# Fitting a minibinder to a Streptomyces acetyltransferase

Burying a greasy side chain is usually favorable, but burying a polar group without a partner is costly. This site, on a GNAT family N-acetyltransferase from Streptomyces, mixes both kinds across its strands and loops, and a helical minibinder of 78 residues must accommodate them together.

Target sequence: MTETTAVPAPRAVPADTGPTDGGGPSPTPTPALLTPGEAARALTDAPVRLTRGFLGLDPVTRNTALLARQITDREIRVTRYDRALLGYTVNPLQPRQVMVATTSTDPAPLEALLDFLAVYQRATSFVAEVPDGSPVLTALEGCGFIPGGILRGHLFHTGRYRDVLVLHTDREG

Starting binder: MEEEEALRLLREALSNFPPDVEDLSEFFNLLKRLLKVAAESPEVEEIFREAFEKNGKHSVKVFLAAFLYRFWRRRLRR

The predicted pose of the binder on its target:
Amino acid sequence: MTETTAVPAPRAVPADTGPTDGGGPSPTPTPALLTPGEAARALTDAPVRLTRGFLGLDPVTRNTALLARQITDREIRVTRYDRALLGYTVNPLQPRQVMVATTSTDPAPLEALLDFLAVYQRATSFVAEVPDGSPVLTALEGCGFIPGGILRGHLFHTGRYRDVLVLHTDREG
Amino acid sequence: MEEEEALRLLREALSNFPPDVEDLSEFFNLLKRLLKVAAESPEVEEIFREAFEKNGKHSVKVFLAAFLYRFWRRRLRR
């Protein structure tokens, strides 16, 4: 069985994930789930301005072993959709709440992730953390995220503290 | 600080709606201090569940606290 299937949610839905090596027929684009090692490498290779603060990670350290451990320990799922990296992690005390992140300024990949989570995770509440000045804010706003507050000086990088914007949106599946 | 006091303060902090969400830093730092003392208590999950039910799924403070608790508890299992 190959791990060519998309995000784990297709396995939670009656998807064609049987013992065959063939991929199931899926008309809906589903992001491909990366292993923690693949995710750490992808985040390290992507432009820093797009990955800084991704789900509370700091890929600019370029320590992929540490990143992979953090992705595992924090139960972060990272997927690739076209050229975008998308990530999520579920609130352990309310599984309908999910924290998300994107490396794209285009809302379309993030919108696809939100739709997927609404259907397969039954998520209704989404939260994102974005460093002040990050270009990915455009994608979040395009998906209906609105400001929820600021974590002042929360992110340290290159000798400076940066504020982190906290945004949220609600969806019905 | 004692565990029982930390639990009481945690319940109090999570029960209040934020009157102004512009600066979450003091709330976040308070939760880190309280969870450092109380994260292994079996009451913490109940306190979060109560806060979530009272404040609804849309409370950013409750959401951030739940993610902080998840990370803190994992560090303690080392």

All structures and mutation effects here are computed, not measured. Each mutant is compared with the template, the best design so far. Mutations are always in the binder, and target residues are marked as such.

## Helices 2 and 4

Problem: A66 grazes target N91, and R70 has no steady contact. Is the double mutation A66Y, R70H predicted to compromise binding?

Solution: Yes, severely, and the template stays. No reliable pose emerges. Tyrosine may be too bulky for alanine's place, but either mutation could be responsible.

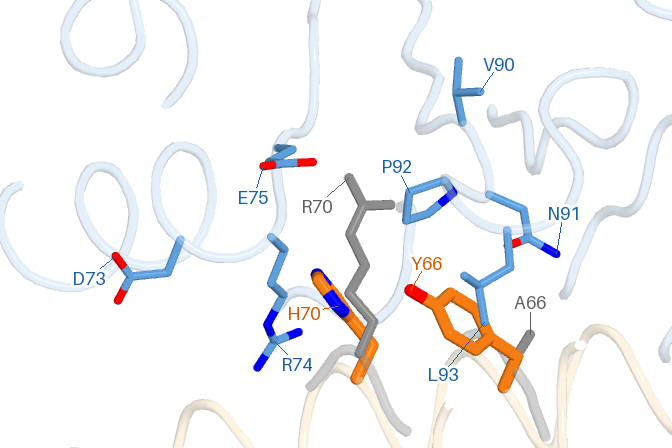
A66Y and R70H near target N91, P92 and L93, with old side chains in gray, new ones in orange and target residues in blue. Only one of the repeated predictions is pictured each time, with dashes for its possible hydrogen bonds; the text follows the consensus of the predictions, so the two can differ.

Problem: S25 hydrogen-bonds to the backbone of target R152, and F28 rests against target L151 and H154. Does predicted binding survive S25T with F28Y?

Solution: Yes, and it improves, so this mutant becomes the template. T25 and Y28 keep the same partners. Each adds one small group, perhaps refining the fit, but the contacts do not explain the gain.

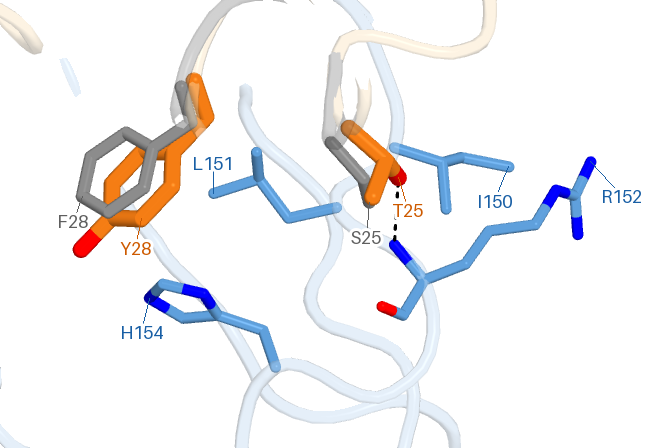
S25T and F28Y beside target I150, L151, R152 and H154.

Problem: F63 lies against target N91, Q97, M99 and V127, while L64 brushes target E129. Would F63E with L64F make a better binder?

Solution: Probably not; the prediction is far worse. The pose shifts and F64 reaches target L151 and V166. E63 hydrogen-bonds to target S125 but sits near target D170. Trading a ring for a charge beside another acid is a plausible cause.

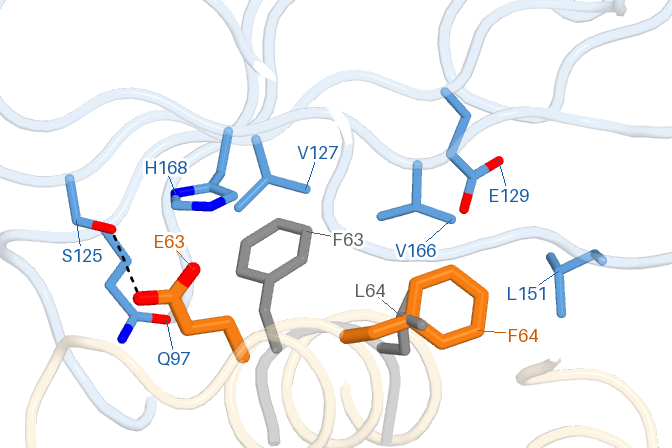
F63E and L64F among target Q97, S125, V127, L151 and V166.

Problem: T25 bonds to the backbone of target R152. R70 now touches target P92 and forms a salt bridge with target E75. Does T25Y with R70N compromise predicted recognition?

Solution: Yes, badly, leaving no dependable pose. Tyrosine may not fit where a small hydroxyl residue does, and asparagine lacks arginine's reach and charge.

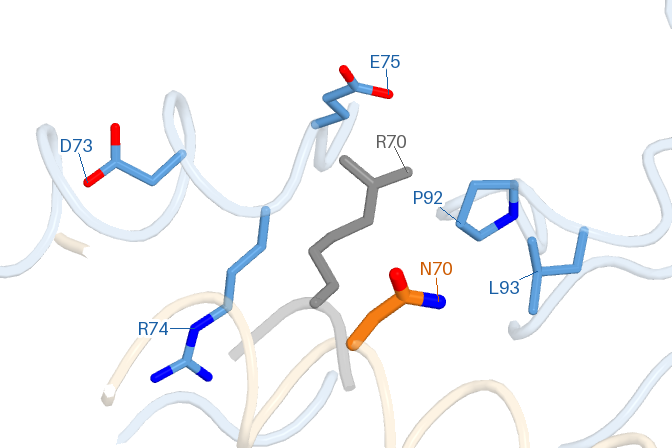
R70N near target R74, E75 and P92.

Problem: Y28 covers target L151 and H154, and R70 pairs with target E75. Is binding predicted to be tighter or looser after Y28E with R70E?

Solution: Much looser, with no trustworthy pose. Likely costs are the lost ring and an acid facing target E75. Every replacement of R70 fares badly, though none is tested alone.

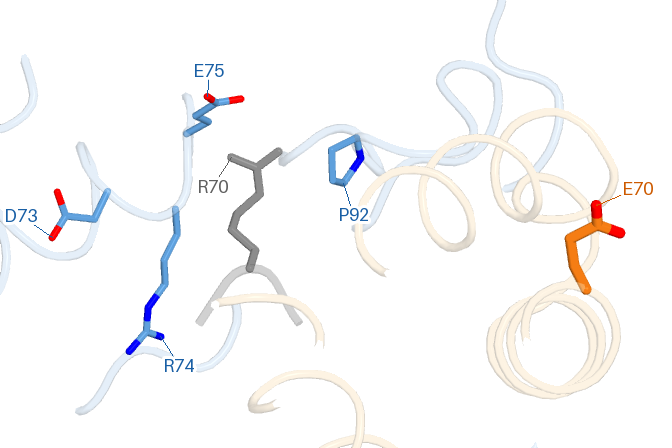
R70E, overlaid on the template's pose, near target R74, E75 and P92.

Problem: Y28 meets target L151 and H154, while F48 and A66 touch target L93. After Y28A, F48N and A66K, does predicted binding go down?

Solution: Yes, sharply, and the binder finds no convincing placement. Removing both rings probably sacrifices packing, and lysine, like tyrosine earlier, may crowd position 66.

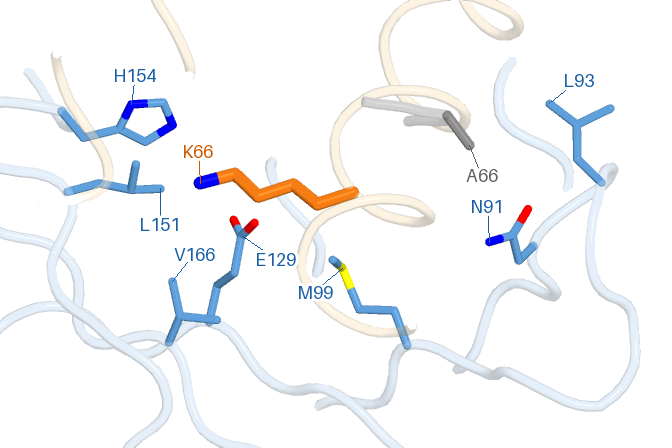
A66K, overlaid on the template's pose, near target N91, L93 and M99.

## Helix 4 and the target's strands

Problem: S59 grazes target Q97, F63 contacts target N91, Q97, M99 and V127, and F67 skims target L55. Are S59P, F63Y and F67K together predicted to compromise binding?

Solution: No, they strengthen it, and all enter the template. In a shifted pose, P59 touches target H168, and both P59 and Y63 make backbone hydrogen bonds with target Q97. Y63 lies on target V127 and V166 and hydrogen-bonds to target E129. K67 forms a salt bridge with that glutamate, lies along target L151 and hydrogen-bonds to target H154.

Giving the target's acid polar partners while covering its greasy neighbors probably helps, although no single mutation can claim the gain. R70 loses its salt bridge, so that pairing appears dispensable in this pose.

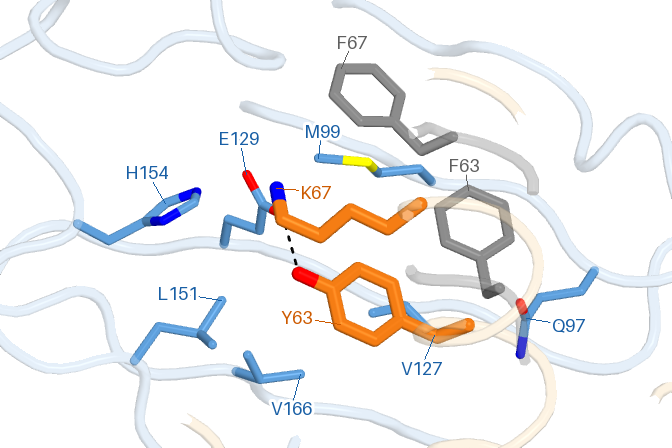
F63Y and F67K around target V127, E129, L151 and H154.

Problem: F52 touches target L93 and Q94, and V60 touches target G148. Does predicted binding survive F52V with V60I?

Solution: Yes, and it improves, making this mutant the template. V52 keeps only target L93, which binder R49 now also contacts. I60 additionally reaches target H168, so its extra carbon may fill a gap, though the smaller residue at 52 could also contribute.

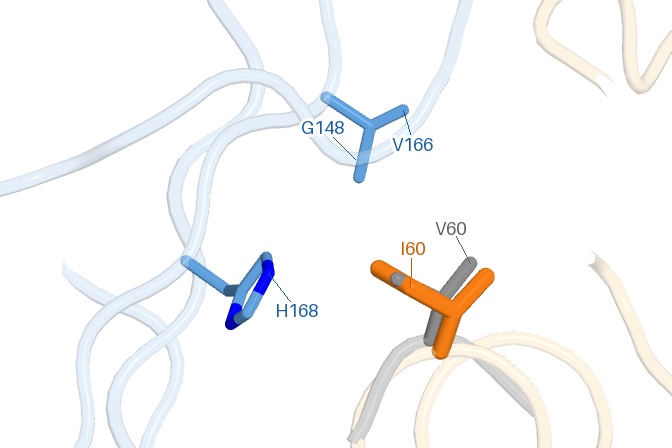
V60I beside target G148, V166 and H168.

Problem: E22 shares a backbone hydrogen bond with target I150, and K67 engages target E129, L151 and H154. Would E22I with K67F make a better binder?

Solution: Probably not; it is predicted to be far worse. I22 preserves the backbone bond, whereas F67 only brushes target E129 and H154. Losing lysine's salt bridge and hydrogen bond is the likelier cause.

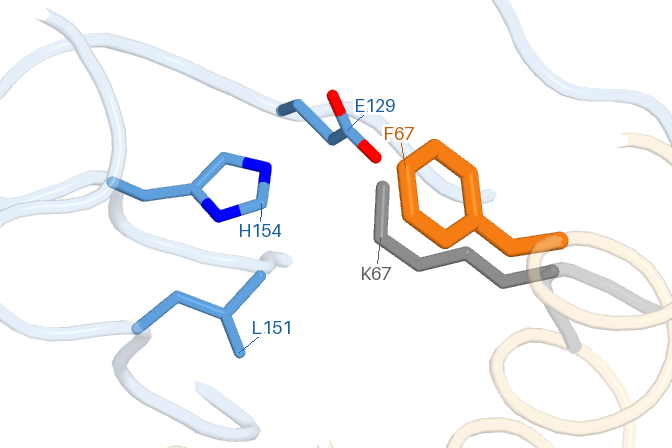
K67F beside target E129, L151 and H154.

Problem: Y63 contacts target Q97, V127, E129 and V166, while L64 has no steady partner. Does Y63W with L64F compromise predicted recognition?

Solution: No, it is about the same, and the template stays. W63 keeps tyrosine's contacts, including the hydrogen bond to target E129, which its ring NH can supply. It gains target L151 as binder L24 loses it, perhaps an even trade. F64 finds no steady partner either.

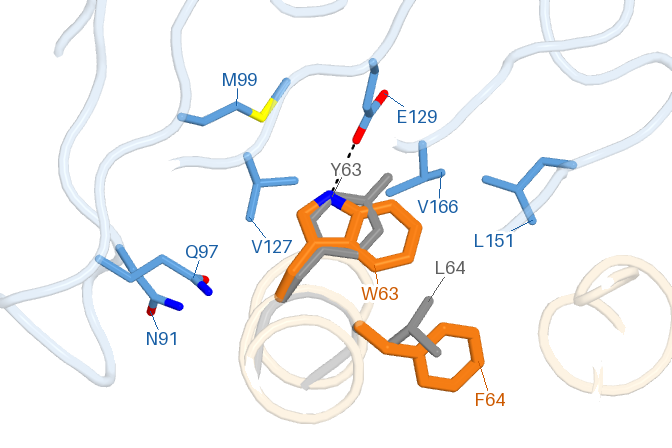
Y63W and L64F near target Q97, V127, E129, L151 and V166.

Problem: L30 has no steady contact. V62 touches target Q94 and Q97 and makes a backbone hydrogen bond with target N91. Tighter or looser predicted binding after L30N with V62Q?

Solution: Neither, really. N30 stays out of the interface. Q62 keeps the backbone bond and swaps packing against target Q97 for a hydrogen bond, which may only repay the cost of shedding water.

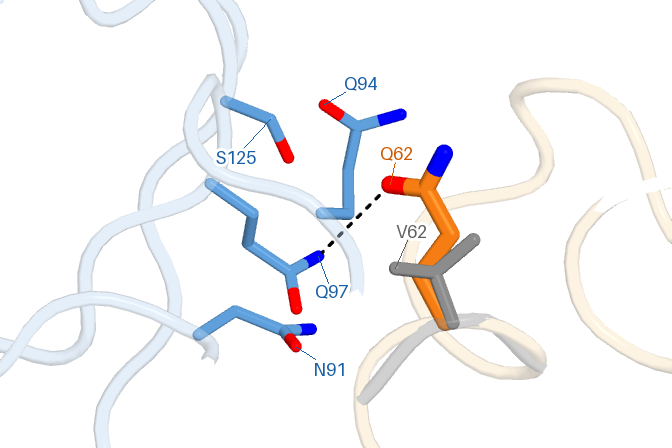
V62Q among target N91, Q94 and Q97.

## The binder's loop and helix 2

Problem: D23 touches target I150 and forms a salt bridge with target R152. L24 rests on target G149 and L151 and bonds backbone to backbone with target I150. After D23W with L24T, does predicted binding go down?

Solution: Yes, it does. W23 takes up backbone bonds to target I150 and R152, and E22 inherits the salt bridge, but T24 hardly contacts anything. Binder Y28 and K67 both lose target L151. The rearranged loop apparently cannot replace the original packing.

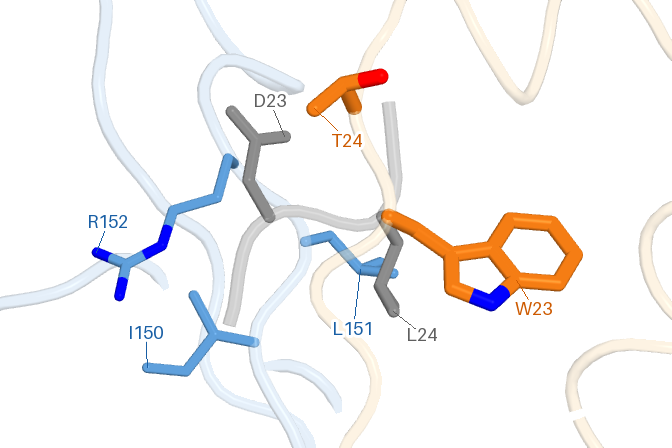
D23W and L24T near target I150, L151 and R152, with the old binder overlaid on the new pose.

Problem: Neither P19 nor N29 steadily touches the target. Is P19A with N29L predicted to compromise binding?

Solution: No, it stays about level. Neither new residue makes a steady contact, which probably explains the tolerance.

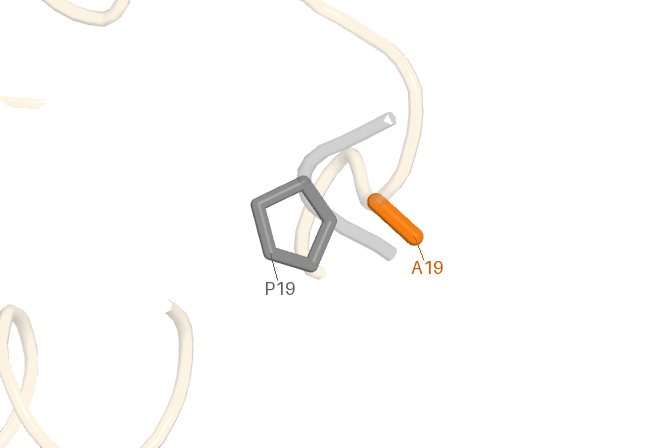
P19A, with no target residue close enough to be drawn.

Problem: D23 touches target I150 and pairs with target R152, while Y28 lies on target L151 and H154. Does predicted binding survive D23N with Y28F?

Solution: No, it weakens. F28 keeps the same partners, but N23 loses target I150 and touches target R152 without a salt bridge. The missing charge is a likely cause, although tyrosine's hydroxyl may matter too.

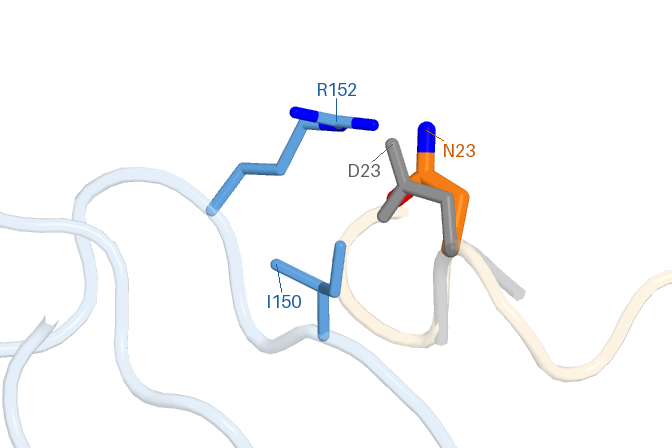
D23N beside target I150 and R152.

## The center and rim of the interface

Problem: V62 meets target N91, Q94 and Q97, and Y63 meets target Q97, V127, E129 and V166. Would V62Q with Y63W make a better binder?

Solution: Probably not; the prediction is essentially unchanged. Q62 makes no hydrogen bond to target Q97 this time, suggesting that bond is marginal. W63 again bonds to target E129 and takes over target L151 from L24.

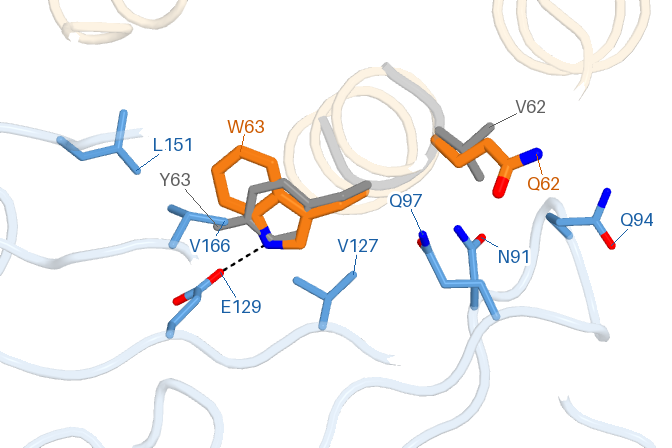
V62Q and Y63W near target Q94, Q97, E129 and L151.

Problem: L24 contacts target G149, I150 and L151, and binder R74 lies against the like-charged target R74. Does L24E with R74Y compromise predicted recognition?

Solution: Yes, it does. E24 loses the backbone bond and only grazes target I150 and L151, while Y74 brushes target D73. As with threonine, a polar side chain at 24 seems ill suited to this nonpolar patch.

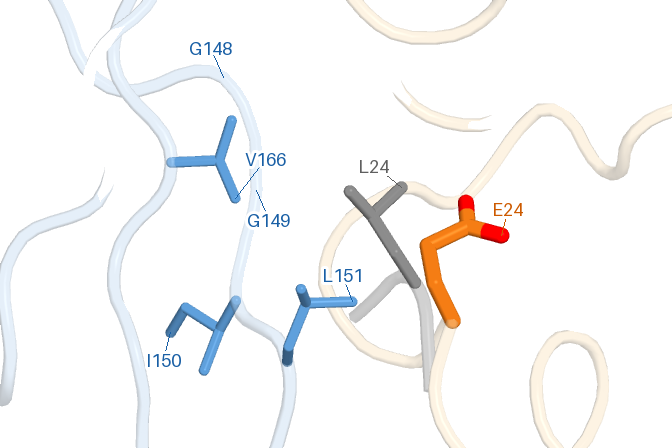
L24E near target G149, I150, L151 and V166.

Problem: V62 contacts target N91, Q94 and Q97, A65 grazes target L93, and binder R74 faces target R74. Tighter or looser predicted binding after V62Q, A65I and R74E?

Solution: Neither, really. Q62 retains only its backbone bond, and I65 still just grazes target L93. E74 turns a like-charge encounter into a salt bridge without overall benefit, perhaps because water screens charges at the rim.

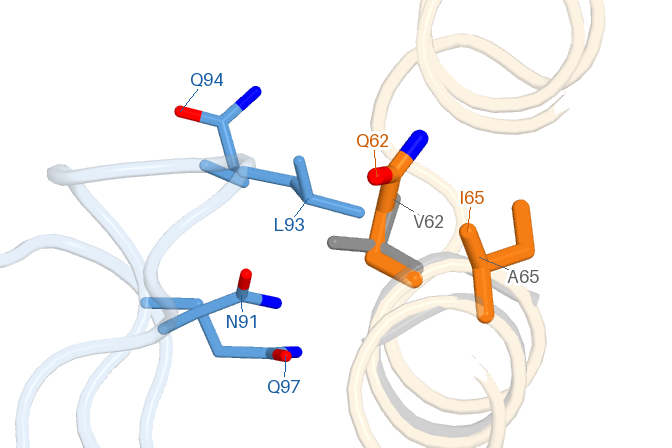
V62Q and A65I near target N91, L93, Q94 and Q97.

Problem: E22 bonds to the backbone of target I150, F48 touches target L93, and K67 engages target E129, L151 and H154. After E22Y, F48Y and K67S, does predicted binding go down?

Solution: Yes, it falls. Y22 keeps the backbone bond and spreads over target P147 through I150, and Y48 retains target L93. S67 has no steady contact, so the added packing probably cannot offset the loss of lysine.

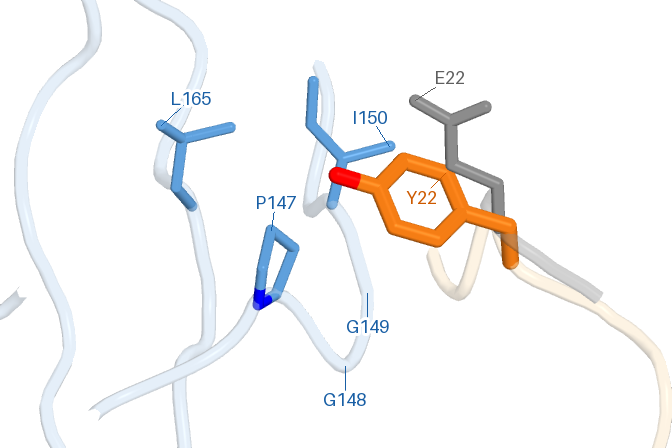
E22Y along target P147, G148, G149 and I150.

## What the target wants

The best design carries S25T, F28Y, F52V, S59P, V60I, F63Y and F67K. It is predicted to bind far better than the starting design, with a confidently modelled interface.

Final binder: MEEEEALRLLREALSNFPPDVEDLTEFYNLLKRLLKVAAESPEVEEIFREAVEKNGKHPIKVYLAAKLYRFWRRRLRR

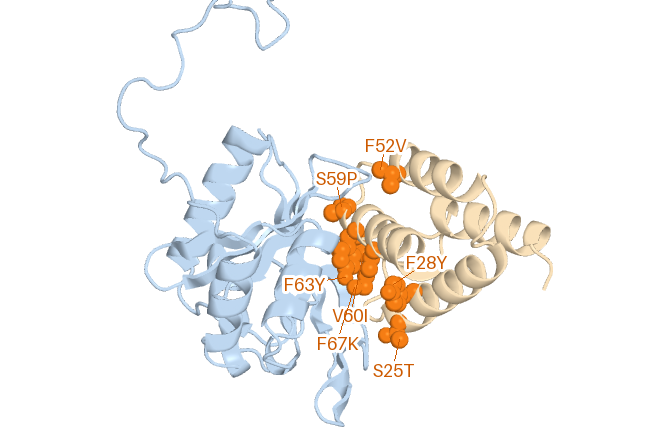
The final complex, with the target in pale blue, the binder in pale orange and side chains that differ from the start as orange spheres.

At the center, the predictions favor hydrogen-bond donors around target E129: lysine at binder position 67, and tyrosine or tryptophan at 63 to cover target V127 and V166 as well. Nearby, proline at 59 and isoleucine at 60 pack against target H168.

Along target G149 to H154, they favor backbone pairing from positions 22 and 24, aspartate at 23 for target R152, nonpolar leucine at 24, a small hydroxyl residue at 25 and an aromatic ring at 28. Around target P92 and L93, they favor keeping a ring at 48, valine at 52, alanine at 66 and arginine at 70.

The predictions argue against acids at 28, 63 or 70, polar residues at 24, bulk at 25 or 66, and losing the charges at 23 or 67. These preferences are inferred from combined mutations, so each remains tentative. The replacements tried at 19, 29, 30, 62 and 65 appear to be tolerated.